Client: The site I want to bind mixes greasy side chains with charged ones, across strands and loops. How does a binder cover the first kind without stranding the second away from water? The target is a DUF503 domain-containing protein from Chloroflexota, and I have an 84-residue minibinder.

Target: MIVSVCKLFLILPSRSLKDKRRIVRSLTEKAASRFRISVSEVDSNDVPAAAVIGMSSVSSESRHANSIIDRAIEFIQAERPDIEMMDVERETLTGF

Starting binder: METRTVRLTLLGAPEAYDEDKGEEYYVAAAKVEELDEDGNVVRTYTNIDAVRRLPDGTLQYIEKSSPFYGVVFSPDEPTVATIR

In silico complex, binder last:
């Protein structure tokens, strides 16, 4: 069993925690639905303009699991070009 | 209270964020390298959080719930600091 995981480190155009929650919820729900993957905010500070989003994909093959995560990242960037992606941390888990 | 030694490297320029009441702060992404007693990197990760700019040009983390709260680092070169 292969699991591809990532963390996205985002700067958002939001000016309040309410605005951040709305943006993050919209992105996470759309990506999870489009790619049938787990997507959630995973390190929420009380900073309205910052978010850390975690994603995971499960497959029998590393290339497939990683490809889904690649497409989800591209989707997020296309959906909200006003968001800056400052860093992406990735790992492929194989020991299951 | 447990503490950890880290080396902080700023990733990109801090983004200005203007809150209510005219206070100015920034959002900064930094690479964090956790160091052991010998100075070897044992873990690398990214921290993205609110900072303020100090008069000397350094950056200080301002989010009270963060293990980085109050830590000062340089925008120009890696900074070794202690976090909780």
């Amino acid at each position: 069993m292969i699991v591809s995981v990532c963390k996205l480190f985002l700067i958002l155009p939001s000016r309040s925690l309410k605005d951040k929650r709305r943006i993050v919820r919209s992105l996470t729900e759309k990506a999870a639905s489009r790619f049938r993957i787990s997507v959630s905010e995973v390190d929420s500070n009380d900073v309205p303009a910052a978010a850390v989003i975690g994603m995971s994909s499960v497959s029998s093959e590393s290339r497939h699991a990683n490809s889904i995560i690649d497409r989800a990242i591209e989707f997020i960037q296309a959906e909200r070009p006003d968001i800056e992606m400052m860093d992406v941390e990735r790992e492929t888990l194989t020991g299951f | 209270m447990e503490t950890r030694t880290v080396r902080l490297t700023l990733l990109g320029a801090p983004e200005a964020y203007d809150e209510d009441k005219g206070e100015e702060y920034y959002v900064a992404a930094a690479k964090v390298e956790e160091l052991d007693e010998d100075g070897n990197v044992v873990r690398t990760y990214t921290n993205i959080d609110a900072v303020r700019r100090l008069p000397d040009g350094t950056l200080q983390y301002i989010e009270k719930s963060s293990p980085f709260y109050g830590v000062v680092f340089s925008p120009d070169e890696p900074t070794v600091a202690t976090i909780r």

Consultant: We can take it swap by swap. Every structure and outcome here comes from prediction, and none from measurement.

Client: Take p.Tyr45Ala + p.Glu63Ile, in the binder's third strand and a loop. The starting design has no reliable placement on the target, so its residues have no assignable contacts. Is this variant predicted to be the better binder?

Consultant: No, it is predicted comparable. Its placement is just as uncertain, and the start remains the best design so far.

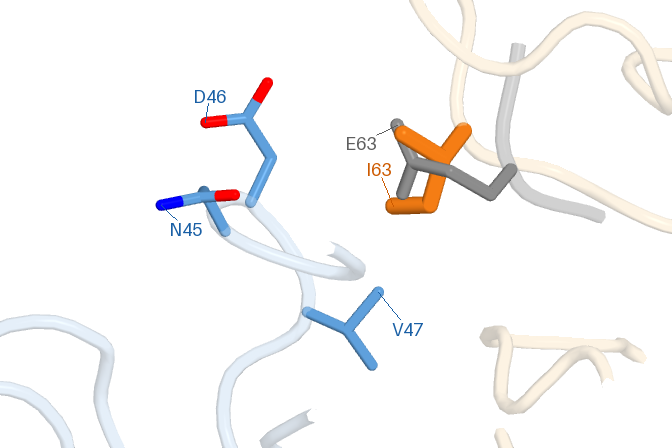
Binder swap p.Glu63Ile, with the old side chain gray, the new one orange, and target Asn45, Asp46 and Val47 blue. These views use one predicted model apiece and draw its polar contacts as dashes; only those that persist from model to model count as bonds in the text.

Client: I need something at least as good as the start. Does p.Glu15Asp, in the first strand, clear that bar?

Consultant: No, it is predicted to fall short. The charge stays on a shorter side chain, but there is no dependable interface to explain the loss.

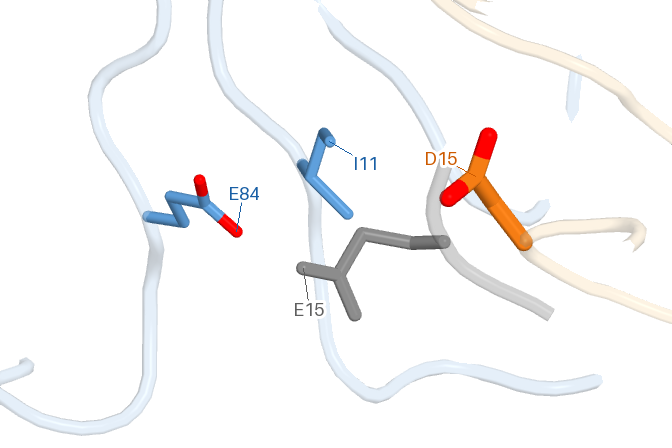
Binder swap p.Glu15Asp with target Ile11 and Glu84.

Client: Would p.Leu11Lys, also in the first strand, be a gain or a loss?

Consultant: A predicted loss. The docking stays unresolved, so I can only suggest that a charge suits this position less than a hydrocarbon does.

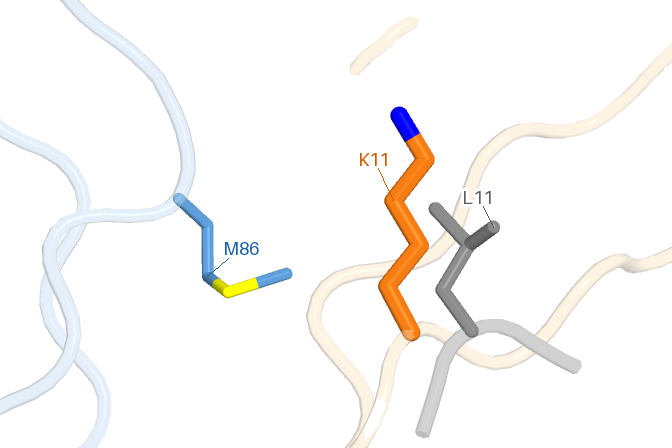
Binder swap p.Leu11Lys with target Met86, the old binder laid onto the new pose.

Client: Does p.Tyr25Met + p.Thr46Ile, in the second and third strands, weaken or strengthen the association?

Consultant: It weakens the modelled association, with no clear pose. Both swaps remove a hydroxyl, and their effects cannot be separated.

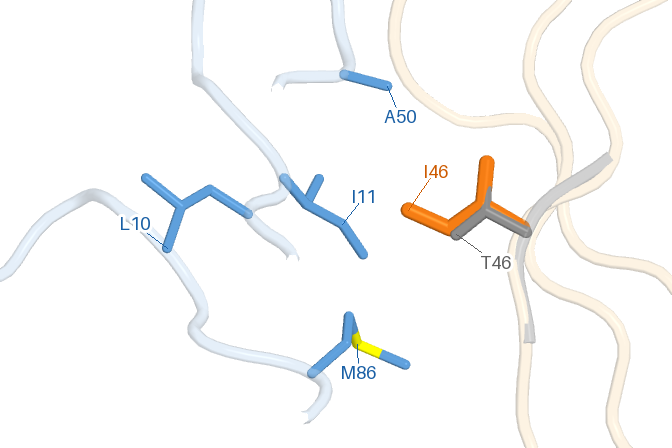
Binder swap p.Thr46Ile with target Leu10, Ile11, Ala50 and Met86, the old binder laid onto the new pose.

Client: Is p.Asp49Ser, in the third strand, predicted to bind better?

Consultant: No, about the same. Trading this charge for a small polar group leaves the binder unsettled.

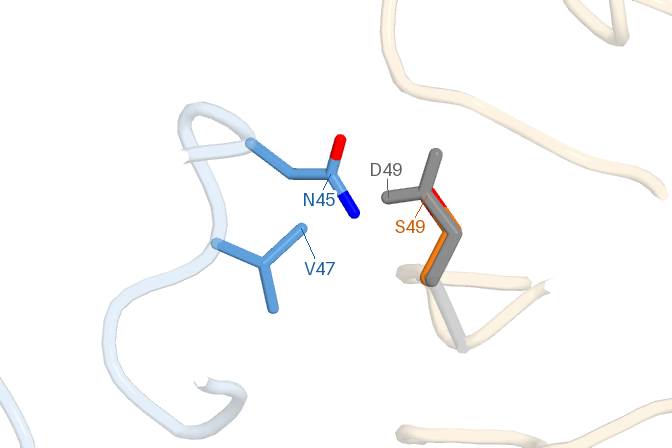
Binder swap p.Asp49Ser with target Asn45 and Val47.

Client: Does p.Asp49Phe at least match the start?

Consultant: No, it is predicted to fall short. A large greasy ring may be unwelcome here, though no trustworthy contacts show why.

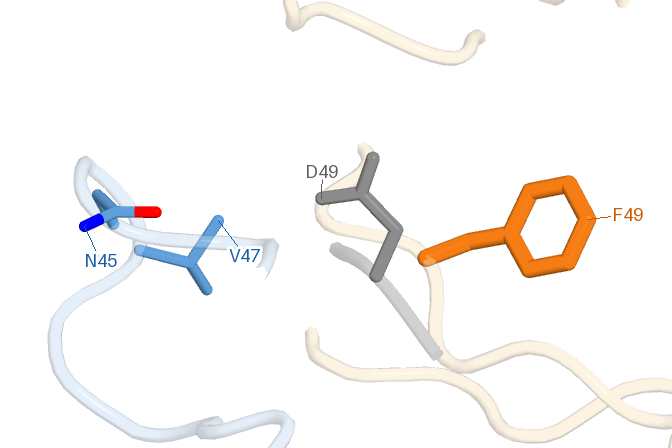
Binder swap p.Asp49Phe with target Asn45 and Val47.

Client: And p.Asp49Asn, gain or loss?

Consultant: A computed loss, again without a firm placement. Serine also removes the charge and is tolerated, so charge alone cannot explain it.

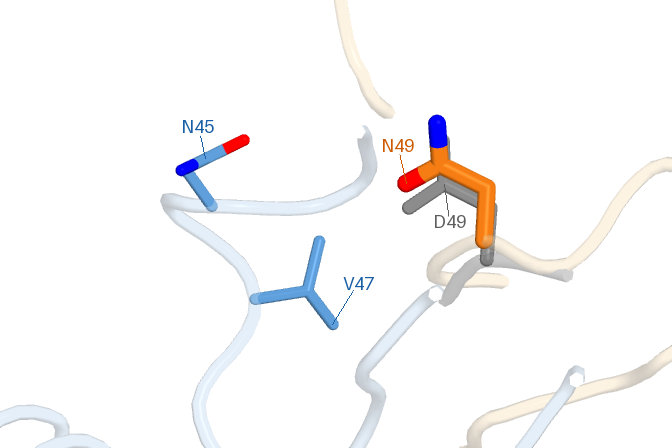
Binder swap p.Asp49Asn with target Asn45 and Val47.

Client: Next door, does p.Ile48Trp weaken or strengthen the association?

Consultant: It is predicted to weaken it. Tryptophan may be too bulky, but the geometry is too uncertain to say.

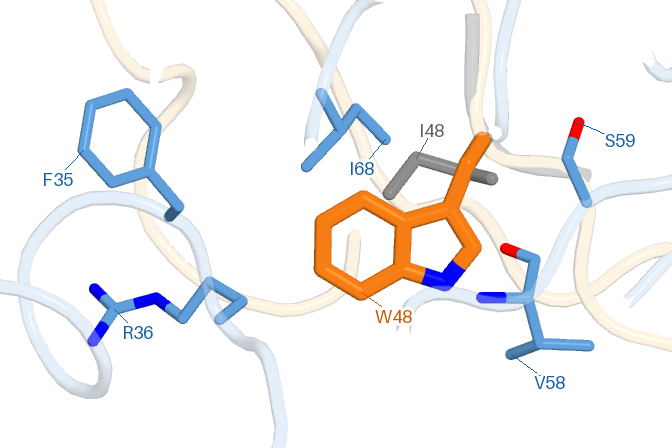
Binder swap p.Ile48Trp with target Phe35, Arg36 and Val58, the old binder laid onto the new pose.

Client: Is p.Thr46His, on that same strand, predicted to be the better binder?

Consultant: No, predicted worse, with no settled pose. Threonine's branched side chain favors strands, and histidine may fit less well. We still hold the starting design.

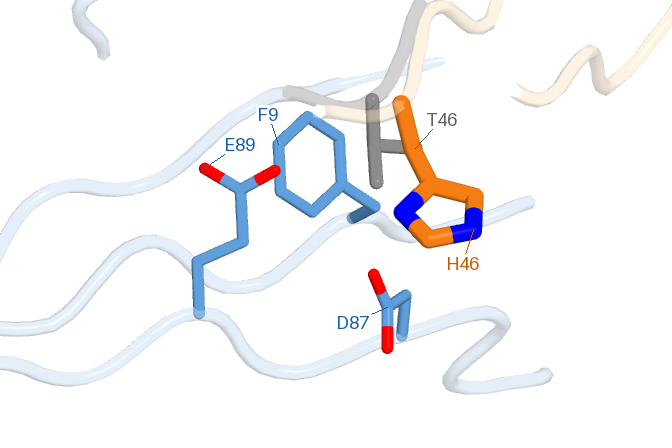
Binder swap p.Thr46His with target Phe9, Asp87 and Glu89.

Client: Then p.Glu15Phe + p.Glu63Gly replaces two acids with no known partners, in the first strand and a loop. Does it clear the bar?

Consultant: Yes, it is predicted to surpass the start and becomes the best design so far. A definite pose appears, with binder Phe15 against target Ile11, while binder Gly63 makes no lasting contact. Covering a hydrophobic residue may help, as may shedding negative charge near an acidic site, but neither swap is tested alone.

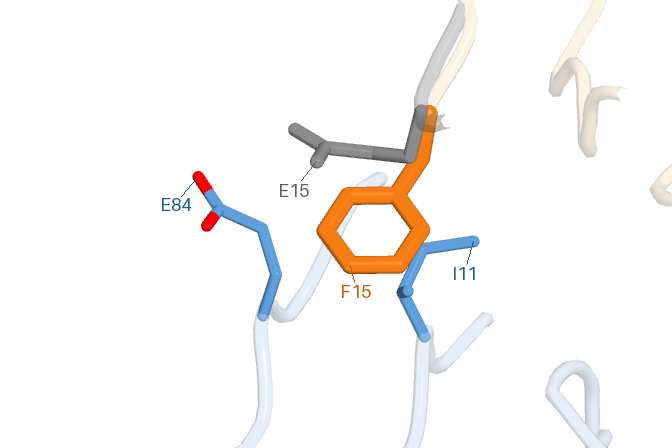
Binder swap p.Glu15Phe with target Ile11 and Glu84.

Client: With both swaps carried forward, binder Leu11 rests against target Asp87. Would p.Leu11Ala be a gain or a loss?

Consultant: A large predicted loss, and the pose becomes unreliable. Alanine is probably too short to keep that packing.

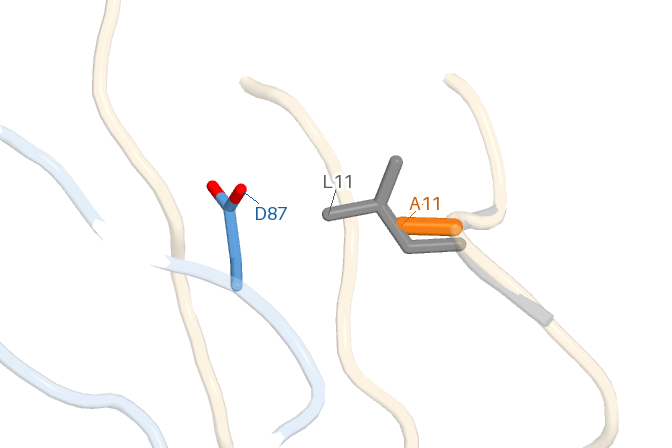
Binder swap p.Leu11Ala with target Asp87, the variant laid onto the earlier design's pose.

Client: Binder Tyr45 only grazes target Glu89. Binder Thr46 lies against target Phe9 and Asp87, and hydrogen-bonds to Asp87 and Glu89. Does p.Tyr45Glu + p.Thr46Asp weaken or strengthen the association?

Consultant: It weakens it in the prediction, leaving no dependable pose. Two new carboxylates facing two target acids probably repel, though I cannot divide the blame.

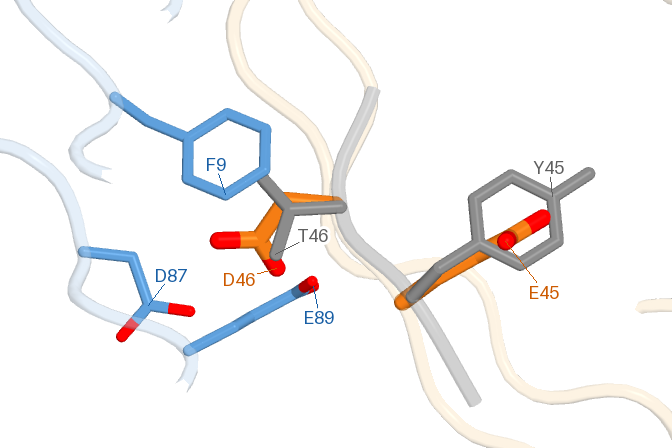
Binder swaps p.Tyr45Glu + p.Thr46Asp with target Phe9, Asp87 and Glu89.

Client: Binder Phe15 touches target Ile11, and binder Ile48 covers target Phe9, Ile11 and Ala50. Is p.Phe15Met + p.Ile48His predicted to bind better?

Consultant: No, far worse, and the placement is lost. Polar histidine plausibly suits that greasy patch poorly, but losing the phenyl ring may also count.

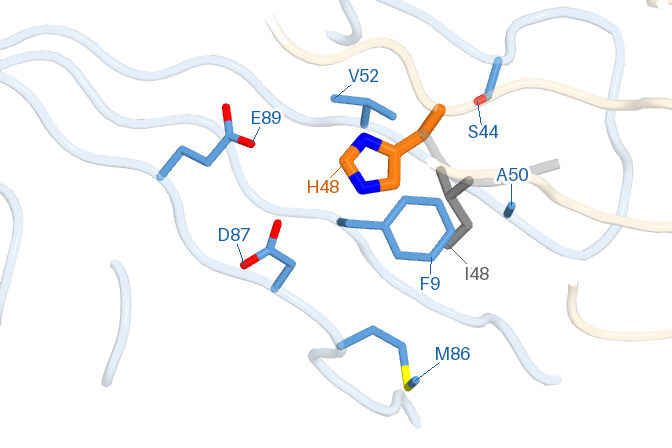
Binder swap p.Ile48His with target residues including Phe9, Ala50, Val52 and Met86.

Client: Binder Tyr45 has just its glancing contact, and Ser65, in a binder loop, has no steady partner. Is p.Tyr45Leu + p.Ser65Asn at least as good as the best design so far?

Consultant: Yes, it is predicted to match it, though it is not carried forward. Binder Leu45 still brushes target Glu89, binder Asn65 hydrogen-bonds to target Asp46, and the backbone of binder Ile48 bonds to target Ser44. Such bonds may merely repay the cost of displacing water.

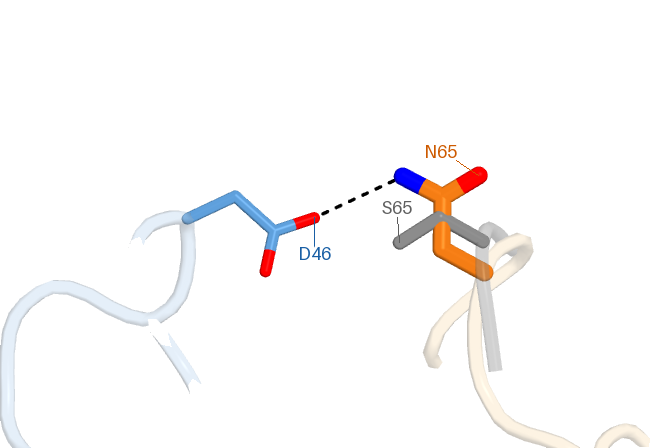
Binder swap p.Ser65Asn with target Asp46.

Client: Binder Val27, in the second strand, sits against target Ile11. Would p.Val27Tyr be a gain or a loss?

Consultant: A large computed loss, with no convincing pose left. A space that fits valine probably cannot take tyrosine's ring.

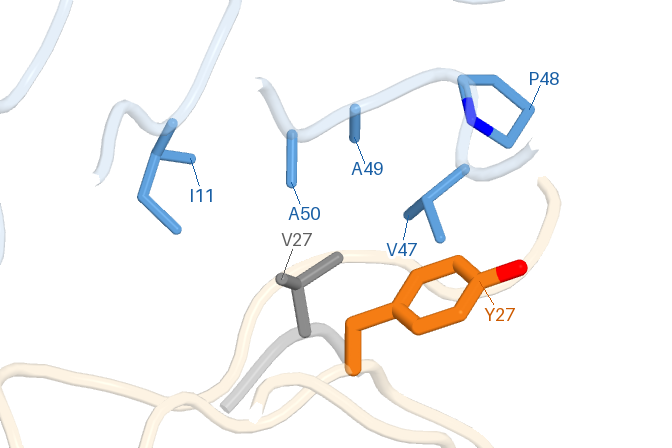
Binder swap p.Val27Tyr with target Ile11 and Val47 through Ala50.

Client: Back to binder Leu11, against target Asp87. Does p.Leu11Ile weaken or strengthen the association?

Consultant: It strengthens the predicted association and joins the best design so far. Binder Ile11 keeps the same partner, and the new contacts arise elsewhere: binder Phe15 meets target Glu84, binder Asp18 forms a salt bridge with target Arg15, and the backbone of binder Ile48 hydrogen-bonds to target Asn45. Isoleucine branches close to the backbone, which may steady the strand and seat its neighbors better.

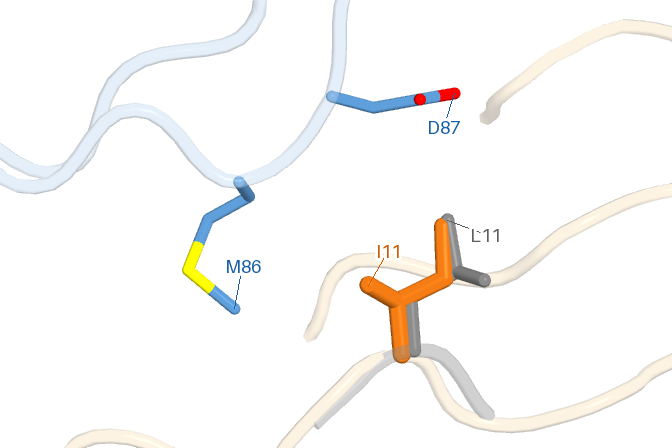
Binder swap p.Leu11Ile with target Met86 and Asp87.

Client: Now p.Ile11Ala + p.Ile48Leu changes the binder residue on target Asp87 and the one over target Phe9, Ile11 and Ala50. Is it predicted to be better?

Consultant: No, far worse, and the binder has no reliable seat. Alanine alone at binder position 11 brings a large predicted loss in the earlier design, so it could explain this one. Leucine's own effect is unknown.

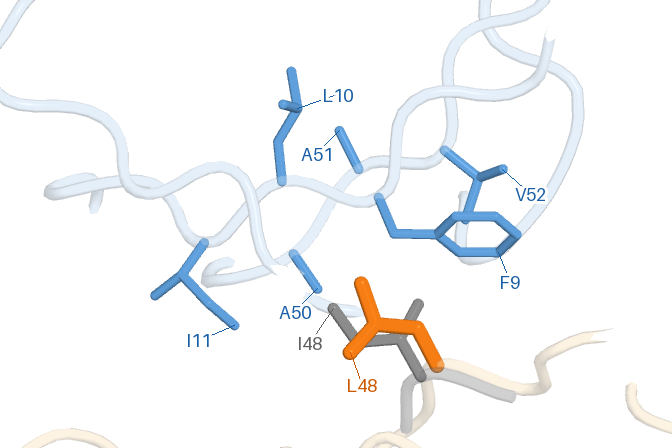
Binder swap p.Ile48Leu with target residues including Phe9, Ile11, Ala50 and Val52.

Client: Binder Pro14, in the first strand, has no consistent contact with the target. Does p.Pro14Arg clear the bar set by the best design so far?

Consultant: Yes, it is predicted to surpass it by a wide margin, and the swap is kept. Binder Arg14 lies against target Ile11 and Glu84 and forms a salt bridge with Glu84. Binder Asp18 now touches target Pro48, and binder Glu19 meets target Arg15, with a hydrogen bond between their backbones. Meanwhile, binder Phe15 leaves target Ile11 and Glu84, and binder Tyr17 leaves target Ala49.

Arginine seems to suit this mixed surface, offering a hydrocarbon stem to the greasy residue and a positive tip to the acid. Removing proline also restores a backbone NH, which may help the strand.

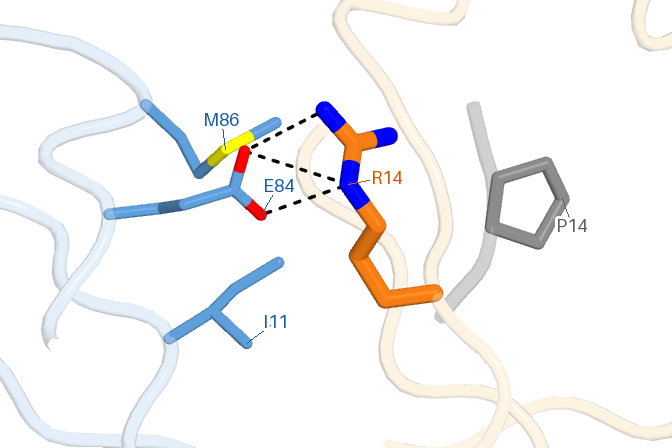
Binder swap p.Pro14Arg with target Ile11, Glu84 and Met86.

Client: Which design comes out best overall?

Consultant: The one carrying p.Leu11Ile + p.Pro14Arg + p.Glu15Phe + p.Glu63Gly. It is predicted to bind far better than the start, with a confidently modelled interface.

Final binder: METRTVRLTLIGARFAYDEDKGEEYYVAAAKVEELDEDGNVVRTYTNIDAVRRLPDGTLQYIGKSSPFYGVVFSPDEPTVATIR

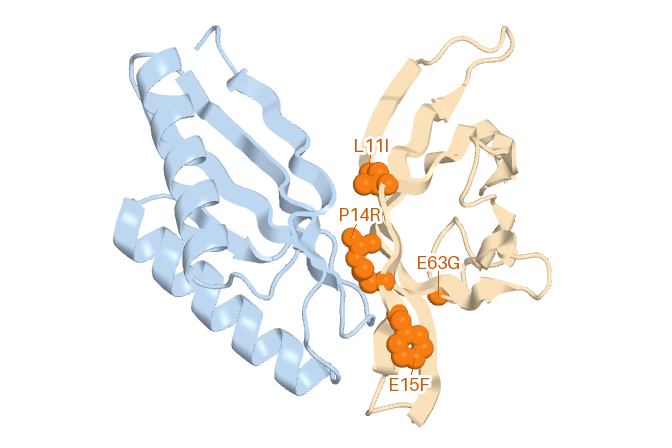
The whole final complex, with the target pale blue, the binder pale orange, and side chains that differ from the start as orange spheres.

Client: So what does this target want from a binder?

Consultant: The predictions favor compact hydrophobic side chains over the greasy patch. Binder Ile11 covers target Met86 and Asp87, binder Val27 covers target Ile11 and Ala50, and binder Ile48 covers target Phe9 and Ala50. Binder Ala29 and Ala50, neither varied, add contacts with target Met86 and Val47 respectively.

Around that patch they favor complementary polar groups: arginine at binder position 14 for target Glu84, and threonine at 46 for hydrogen bonds to target Asp87 and Glu89. Binder Glu19 pairs with target Arg15, while binder Asp20 and Tyr25 bond to the target backbone at Leu17 and Ala49 respectively, though no swap isolates those three.

On the binder, the predictions argue against alanine or lysine at 11, proline at 14, bulky rings at 27, 48 or 49, and a pair of acids at 45 and 46 facing the target's own acids.